The target was the YcgL domain-containing protein HCH_02617 from Hahella chejuensis.

Target sequence: MTPDRRLISIFRSSKKEEMYVYVDKKQGVGALPEALLQLFGKPQHVFDLLLTKEKPLARADAAEVMSAIDEKGFYLQMPPVQDDYMMDVVRAREQTPAVGRKDLDD

Starting antibody Fv, with its heavy chain (HC) and light chain (LC) each numbered sequentially: VH: QVQLVQSGAEVKKPGASVKVSCKASGYSFTYRNINWMRQAPGQGLEWMGWIKASNGETTYADKFQGRVTFTLDTSISTAYMELSRLRSDDTAVYYCARQRPFSNNLDYWGQGTLVTVSS VL: DVVMTQSPLSLPVTLGQPASISCRSSQSLLYDGLNNMLHWYLQKPGQSPQLLIYLASNRESGVPDRFSGSGSGTDFTLKISRVEAEDVGVYYCMQGLQTPFTFGQGTKLEIK

This is the structural model for those sequences.
């Protein structure tokens, strides 16, 4: 029940710029609480992702994402604060990860 | 309402340089890559490269490597494209566009800037 | 570089009739077996391009449902179920899989 890989769907908020939820693709947006949907608005599908704990993500920790989905059924990514320095560290292999989508680019 | 507003049309002579601005509003500027495209009269779209507004990292298409420079002024949410050693075949409309994360599509485009290179 | 090839390059259509545009890539655009990194844009006369379809089949918000995209791997199709006067312009496919991002040559749709 803790697979090395998890098939994820990513949705963006219709109400809040740069707010995303990550859910198990099979469950979809049905995993989202009503209270969250009031803040989030109508979820708009962005991308599907085969996630591993080691996958580099620009604005999230893959292990944390997988843990949140196991525990709550979703991971909420809030808009980033005005400290973009940490993004540079994640993107050291920018050409291949950004283009090939091995790590997701923001 | 996301908006990208570009600087006005330019007329240049061969050998000169041009710098086009792209001012963004309606979103957090440093969260998205800005892509640059051009379109020669009667021709299709050509990708020139991108700049990451978060850190200034650039990727240029090989055709423009050595002649194009992308820069930012994050204090005014503005991206710039400078093309040097202009030739007559650089006459085109130049576009900036915002890149959507994950899928890499271009969801908002500037209005375009006509650059005319003639003797 | 990924070469994107559209056909037809010119598409005269009678109002109210369907239209279909083909886009073929020189290599598969399927990322991780999940996402086809293929996007469609419309450039209306005198305007900037606008996004219609992303990831082969997803309609952008505000795009009429008479537009649909399909395909996978190397072969993709944009369909308009009933062409309207406002659909006139040049349609471009674009791959977002790897840099340099590349566009098809464009398909000029016009009312005959």
């Amino acid at each position: 029940m803790t697979p090395d890989r998890r098939l994820i769907s990513i949705f963006r908020s219709s109400k809040k710029e740069e707010m995303y939820v990550y859910v198990d693709k099979k469950q979809g947006v049905g995993a989202l609480p009503e209270a969250l949907l009031q803040l989030f608005g109508k979820p708009q599908h962005v991308f599907d992702l085969l996630l591993t704990k080691e996958k580099p993500l620009a604005r999230a920790d893959a292990a944390e994402v997988m843990s949140a989905i196991d525990e709550k059924g979703f991971y909420l990514q809030m808009p980033p604060v005005q400290d973009d320095y940490m993004m540079d560290v994640v993107r050291a292999r920018e050409q291949t990860p950004a283009v090939g989508r091995k790590d997701l680019d923001d | 309402q996301v908006q990208l507003v570009q600087s006005g049309a330019e007329v240049k002579k061969p050998g000169a340089s041009v710098k086009v601005s792209c001012k963004a509003s309606g979103y957090s500027f440093t969260y998205r890559n800005i892509n640059w495209m051009r379109q020669a009269p009667g021709q299709g779209l050509e990708w020139m490269g991108w700049i990451k507004a978060s850190n200034g990292e650039t990727t240029y298409a090989d055709k423009f490597q050595g002649r194009v420079t992308f820069t930012l002024d994050t204090s005014i949410s503005t991206a710039y494209m400078e093309l040097s050693r202009l030739r007559s075949d650089d006459t085109a409309v130049y576009y900036c566009a915002r890149q959507r994360p994950f899928s890499n599509n271009l969801d908002y485009w500037g209005q375009g800037t006509l650059v005319t290179v003639s003797s | 570089d990924v070469v994107m090839t559209q056909s037809p390059l010119s598409l005269p259509v009678t109002l109210g009739q369907p239209a279909s545009i083909s886009c073929r890539s020189s290599q598969s655009l399927l990322y991780d077996g999940l996402n086809n990194m293929l996007h469609w844009y419309l450039q209306k006369p005198g305007q900037s391009p606008q996004l219609l379809i992303y990831l082969a089949s997803n309609r952008e918000s505000g795009v009429p449902d008479r537009f649909s995209g399909s395909g996978s791997g190397t072969d993709f199709t944009l369909k308009i179920s009933r062409v309207e006067a406002e659909d006139v312009g040049v349609y471009y496919c674009m791959q977002g899989l790897q840099t340099p991002f590349t566009f098809g040559q464009g398909t000029k749709l016009e009312i005959k």

Every structure here was a computed model, and every binding outcome a prediction drawn from it rather than a measurement.

The first variant carried HC S28A/T30L, and predicted affinity stayed about level. In CDR-H1, Ser28 had lacked a steady partner and Thr30 had only grazed target Asp84. Both new side chains packed against target Gln82, but the pose shifted and HC Tyr31 lost its hold on target Arg59, so gains and losses may have cancelled. The starting design remained the template, the best design so far and the basis for the next variant.

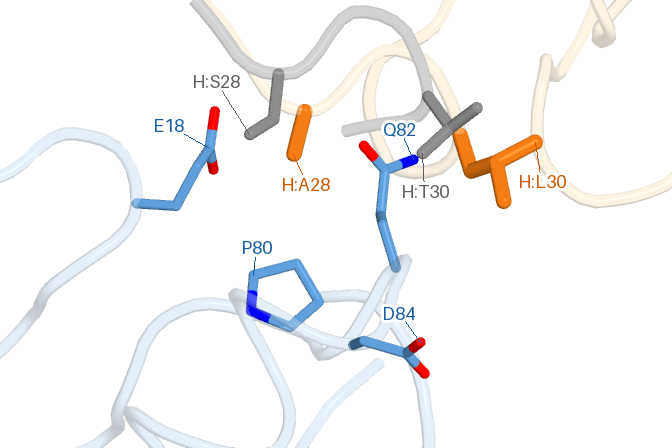
HC S28A/T30L near target Gln82 and Asp84, with old side chains in gray, new ones in orange and target residues in blue. Here and below, any dashes link polar atoms that lie close in one sampled model; the text counts only contacts that most of the models share.

HC S28A paired with LC N58D was predicted to stabilize the complex. HC Ala28 again met target Gln82, while in CDR-L2 Asp58 hydrogen-bonded to target His45, which the asparagine had hardly reached. A carboxylate is a good acceptor for a histidine, making that bond a plausible contributor, although neither substitution was tested alone. LC Asp32 lost its salt bridge to target Lys55 as the pose moved. This variant became the template.

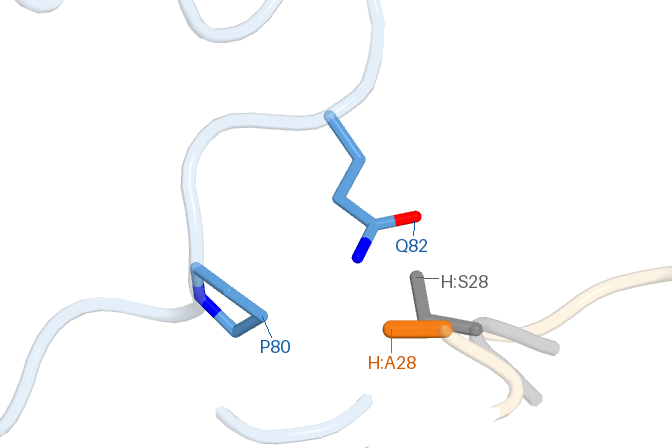
HC S28A beside target Pro80 and Gln82.

With LC F101Y, predicted binding was essentially unchanged. Neither ring at this CDR-L3 position made steady contact with the target, so the added hydroxyl apparently had nothing to engage. The template was kept.

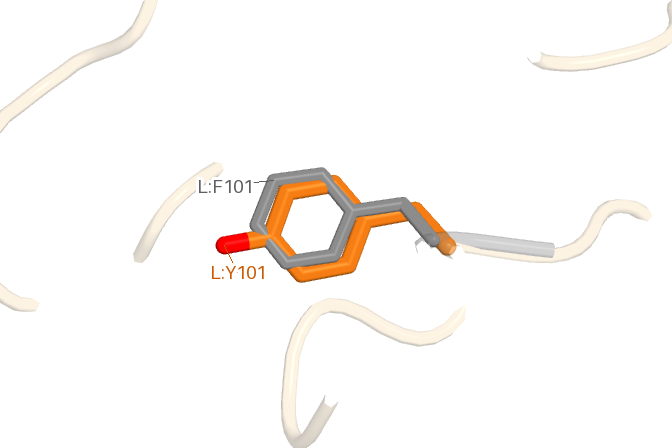
LC F101Y, with no target residue near enough to be drawn.

Next came HC T30L on its own, and predicted affinity fell sharply. The threonine had no steady target contact, yet with leucine the antibody could not be placed with confidence. The contacts did not explain this, and the variant was dropped.

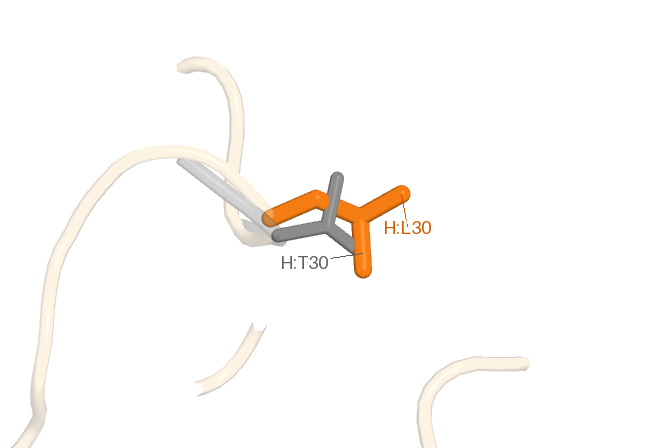
HC T30L, with the old binder overlaid on the new pose and no target residue in range.

The combination HC T30L/R100E was predicted to boost binding greatly. In CDR-H3, Arg100 had held its positive charge close to target Arg12. Glutamate removed that pairing, though it only brushed target Val46. In the shifted pose, HC Leu30 packed against target Val89 and HC Ser103 against target Phe47. Since leucine alone had done so poorly, relief of charge repulsion seemed the likeliest explanation, possibly working together with the leucine. Both substitutions entered the template.

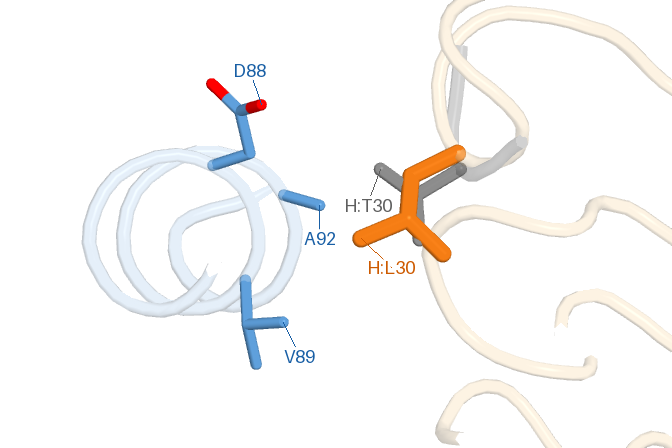
HC T30L near target Asp88, Val89 and Ala92, with the old binder overlaid on the new pose.

LC R59T/E60W left predicted affinity about where it was. In CDR-L2, the backbone of Arg59 had hydrogen-bonded to target Gln44, and Glu60 had formed a salt bridge with target Arg12. Both links went, while the tryptophan lay against target Gln44. Its broad ring may have made up for the lost polar contacts, but the template stayed.

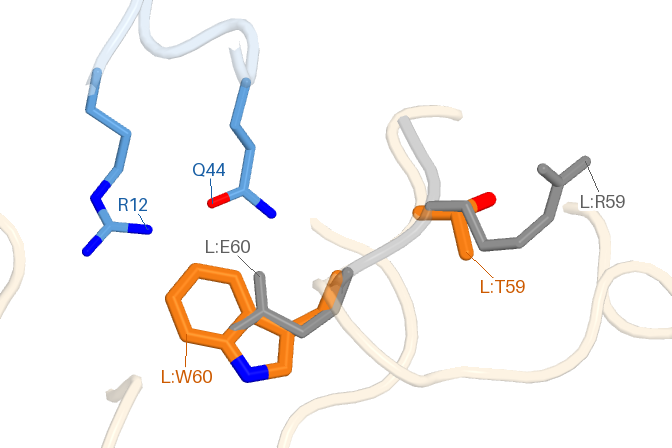
LC R59T/E60W beside target Arg12 and Gln44.

HC Y31E together with LC Y31Q was predicted to be roughly neutral. HC Tyr31 had rested on target Arg59 and Pro80; the glutamate kept the proline contact and formed a salt bridge with the arginine. In CDR-L1, however, Gln31 scarcely reached target Phe47, where the tyrosine had packed. A new charge pair perhaps offset lost aromatic packing. Neither substitution was carried forward.

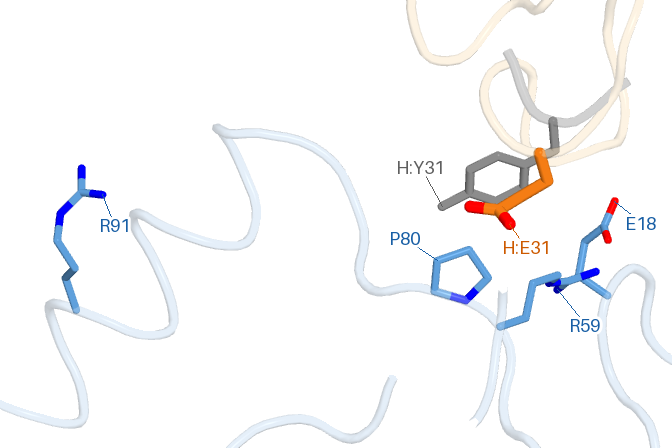
HC Y31E among target Glu18, Arg59 and Pro80.

For HC N55M, the predicted stability of the complex hardly moved. This CDR-H2 asparagine had no steady partner, whereas methionine reached target Met86, Val89 and Arg93. Those residues lay outside the central binding site, and extra contact there evidently did not ensure a gain. The template retained asparagine.

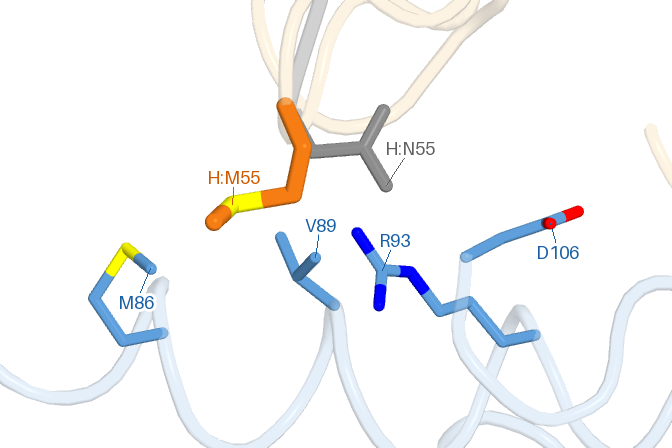
HC N55M near target Met86, Val89 and Arg93, with the old binder overlaid on the new pose.

HC N55S with LC F101Y was predicted to diminish binding. Neither position steadily touched the target before or after. The pose did move, separating HC Tyr31 from target Arg59 and HC Ser103 from target Phe47 while other contacts formed, so the cost may have been indirect. The pair was set aside.

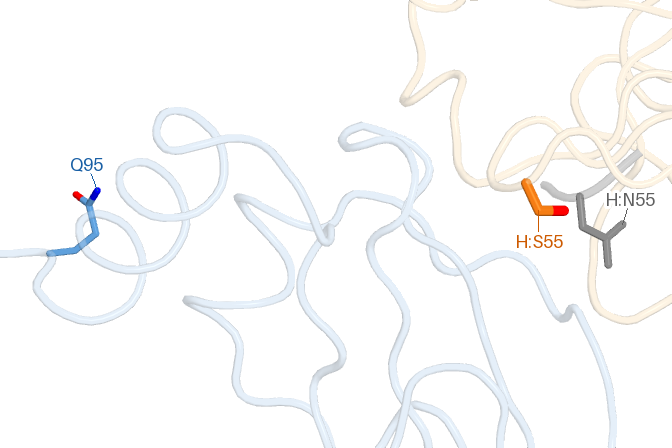
HC N55S near target Gln95.

HC F102W with LC R59Y was predicted to destabilize the complex severely. HC Phe102, in CDR-H3, had nestled among target Ile10, Tyr20, Val46 and Phe47, a hydrophobic patch on the strands, and LC Arg59 had bonded through its backbone to target Gln44. The variant yielded no reliable pose and was discarded. Tryptophan may have been too bulky for the patch, particularly as LC position 59 had tolerated threonine earlier, but the new tyrosine could not be cleared of blame.

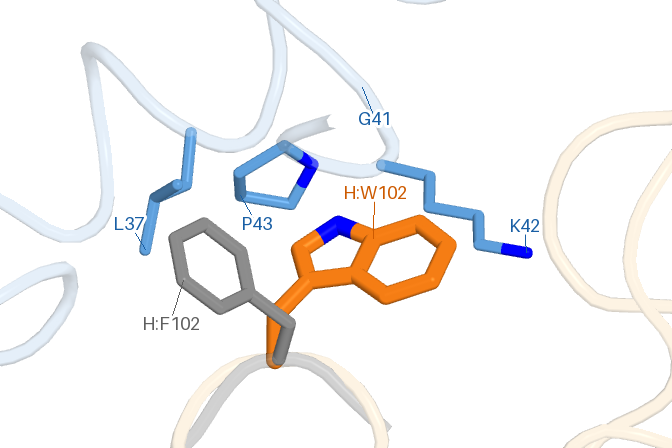
HC F102W near target Leu37, Lys42 and Pro43, with the old binder overlaid on the new pose.

LC E60Q made no appreciable difference to predicted affinity. The neutral amide gave up the salt bridge to target Arg12 and kept only a glancing contact. That bridge had now been removed twice without a net penalty, which suggested it was dispensable. The template went on unchanged.

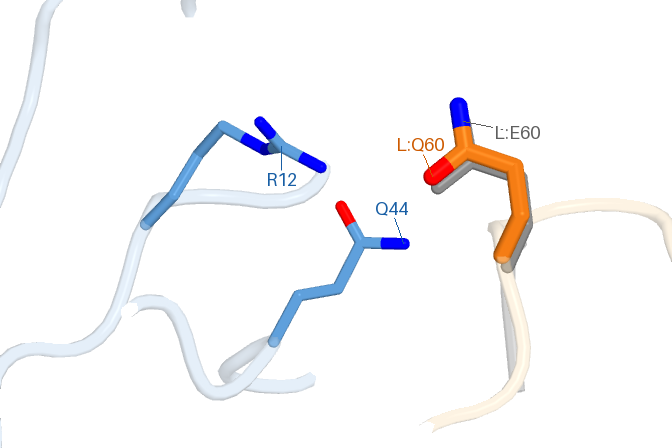
LC E60Q beside target Arg12 and Gln44.

When HC L30H was combined with LC N35Y, predicted affinity fell steeply. HC Leu30 had touched target Val89. LC Asn35, in CDR-L1, had packed against target Phe47 and Asp48 and hydrogen-bonded to the latter's backbone. No trustworthy pose emerged for the variant. A large ring probably could not stand in for a small amide so close to the strand, though the histidine may also have mattered. Neither was kept.

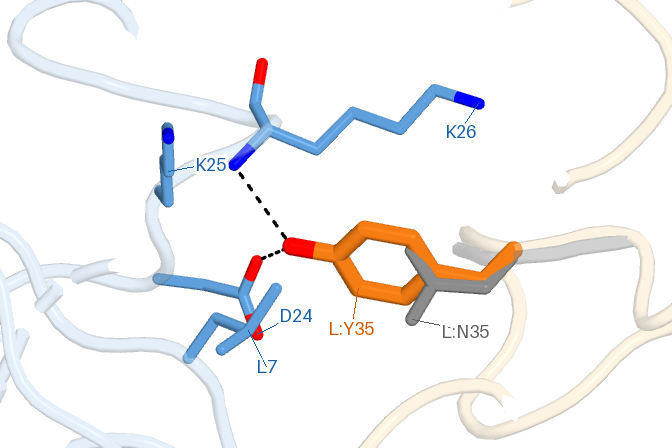
LC N35Y near target Leu7, Asp24, Lys25 and Lys26, with the old binder overlaid on the new pose.

The single substitution LC D32E was predicted to boost binding. In the template, this CDR-L1 aspartate had no steady target contact, whereas glutamate formed a salt bridge with target Lys55. The charge was the same, so one extra methylene presumably supplied the reach to a lysine that the aspartate had engaged in the starting pose. This variant became the template.

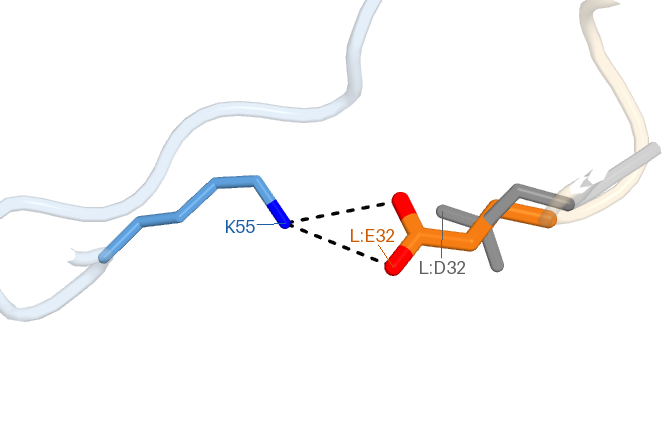
LC D32E beside target Lys55.

With HC Y31S, predicted affinity fell. Serine hydrogen-bonded to target Glu18 and, through its backbone, to target Arg59, but gave up the tyrosine's packing against target Arg59 and Pro80. The glutamate tolerated here earlier had still covered the proline, so this position seemed to need a side chain large enough to pack. Tyrosine stayed.

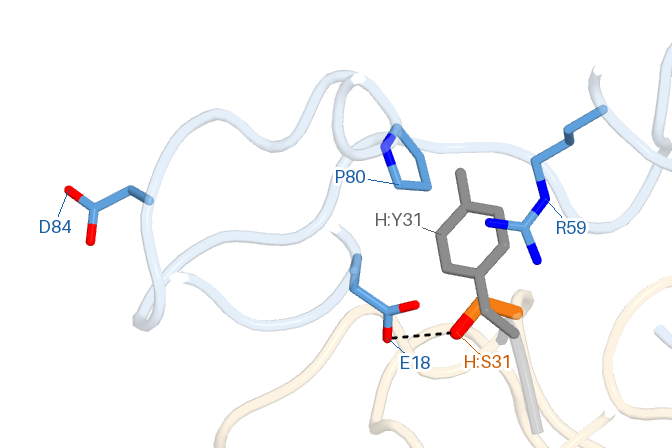
HC Y31S among target Glu18, Arg59 and Pro80.

HC N33I with LC Y31H was predicted neither to stabilize nor to destabilize the complex noticeably. HC position 33 had no steady contact with either side chain, and LC His31 only skimmed target Phe47. The bridge from LC Glu32 to target Lys55 also disappeared, while the CDR-H1 backbone gained hydrogen bonds to target Asp84, possibly in compensation. The template stood.

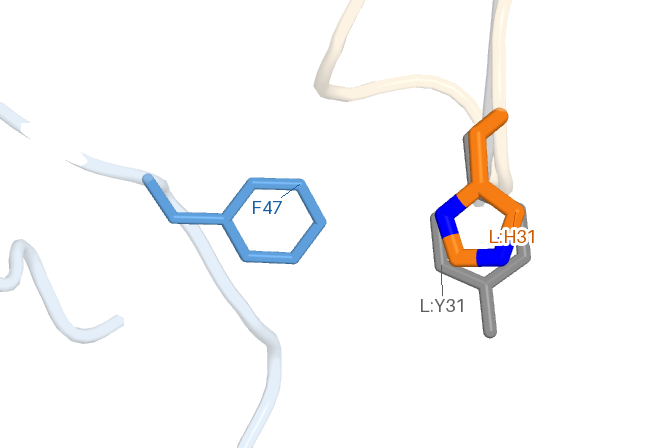
LC Y31H beside target Phe47.

LC N35M was predicted to diminish binding. Methionine still packed against target Phe47 and Asp48 and even added target His45, but the hydrogen bond to the backbone of target Asp48 was gone. An exposed strand backbone favors a polar partner, and extra packing apparently did not repay its loss. Asparagine was retained.

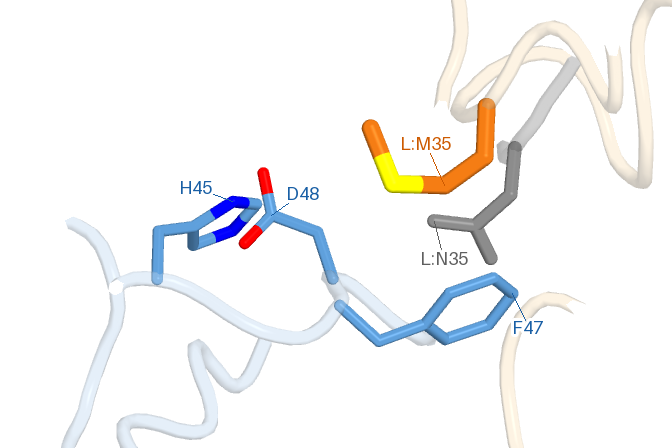
LC N35M alongside target His45, Phe47 and Asp48.

HC L30T/E100R, which restored two starting residues, was predicted to destabilize the complex strongly. HC Leu30 had no steady contact in this template, and threonine actually gained contacts with target Tyr85 and Val89. But HC Arg100 again sat near target Arg12, and HC Phe102 slipped away from target Tyr20 and Val46. This fitted the idea that repulsion at that spot disturbed the hydrophobic center, although two positions had changed together. The variant was rejected.

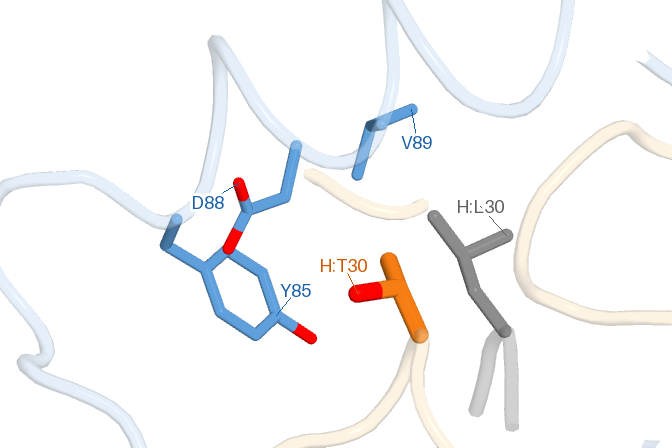
HC L30T near target Tyr85, Asp88 and Val89.

With LC M37L, predicted affinity held about steady. The CDR-L1 methionine had packed against target Phe47, which the shorter, branched leucine hardly reached. Several other binder residues surrounded that ring, and HC Arg32 gained a salt bridge to target Glu17, either of which may have cushioned the loss. Methionine remained.

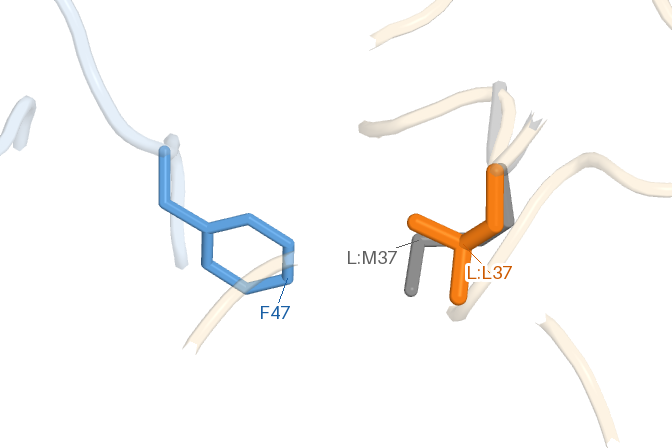
LC M37L beside target Phe47.

The best design overall was therefore the template carrying HC S28A/T30L/R100E and LC D32E/N58D. Its predicted binding was far better than that of the start, and its interface was modeled with confidence.

Final sequence: VH: QVQLVQSGAEVKKPGASVKVSCKASGYAFLYRNINWMRQAPGQGLEWMGWIKASNGETTYADKFQGRVTFTLDTSISTAYMELSRLRSDDTAVYYCARQEPFSNNLDYWGQGTLVTVSS VL: DVVMTQSPLSLPVTLGQPASISCRSSQSLLYEGLNNMLHWYLQKPGQSPQLLIYLASDRESGVPDRFSGSGSGTDFTLKISRVEAEDVGVYYCMQGLQTPFTFGQGTKLEIK

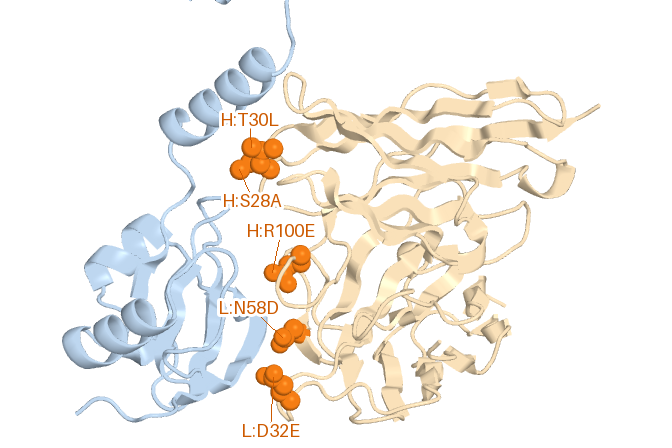
The whole final complex, with the target in pale blue, the binder in pale orange and side chains that differ from the start as orange spheres.

So what did this target want from a binder? The predictions favored a closely fitted hydrophobic center on its strands. HC Phe102 sat against target Ile10, Tyr20, Val46 and Phe47, while LC Leu34 covered target Leu7, Leu49 and Leu50. LC Tyr31, Met37 and Leu55 surrounded target Phe47, with some latitude at the first two. Alongside that packing, the predictions favored compact polar groups: an amide at LC position 35 for the backbone of target Asp48 and, less certainly, a carboxylate at LC position 58 for target His45.

Around the center, they favored matched charges with enough reach. LC Glu32 met target Lys55, HC Arg32 and Arg98 met target Glu18 and Glu17 respectively, and HC position 100 did best as glutamate, tested only alongside HC Leu30. HC position 31 preferred a side chain large enough to lie against target Pro80.

The predictions argued against arginine at HC position 100, serine at HC position 31 and loss of the hydrogen bond at LC position 35. On the weaker evidence of paired substitutions, they also disfavored bulkier aromatics at HC position 102 and LC position 35. New contacts at the margins were not enough on their own, since several variants gained them with no rise in predicted affinity.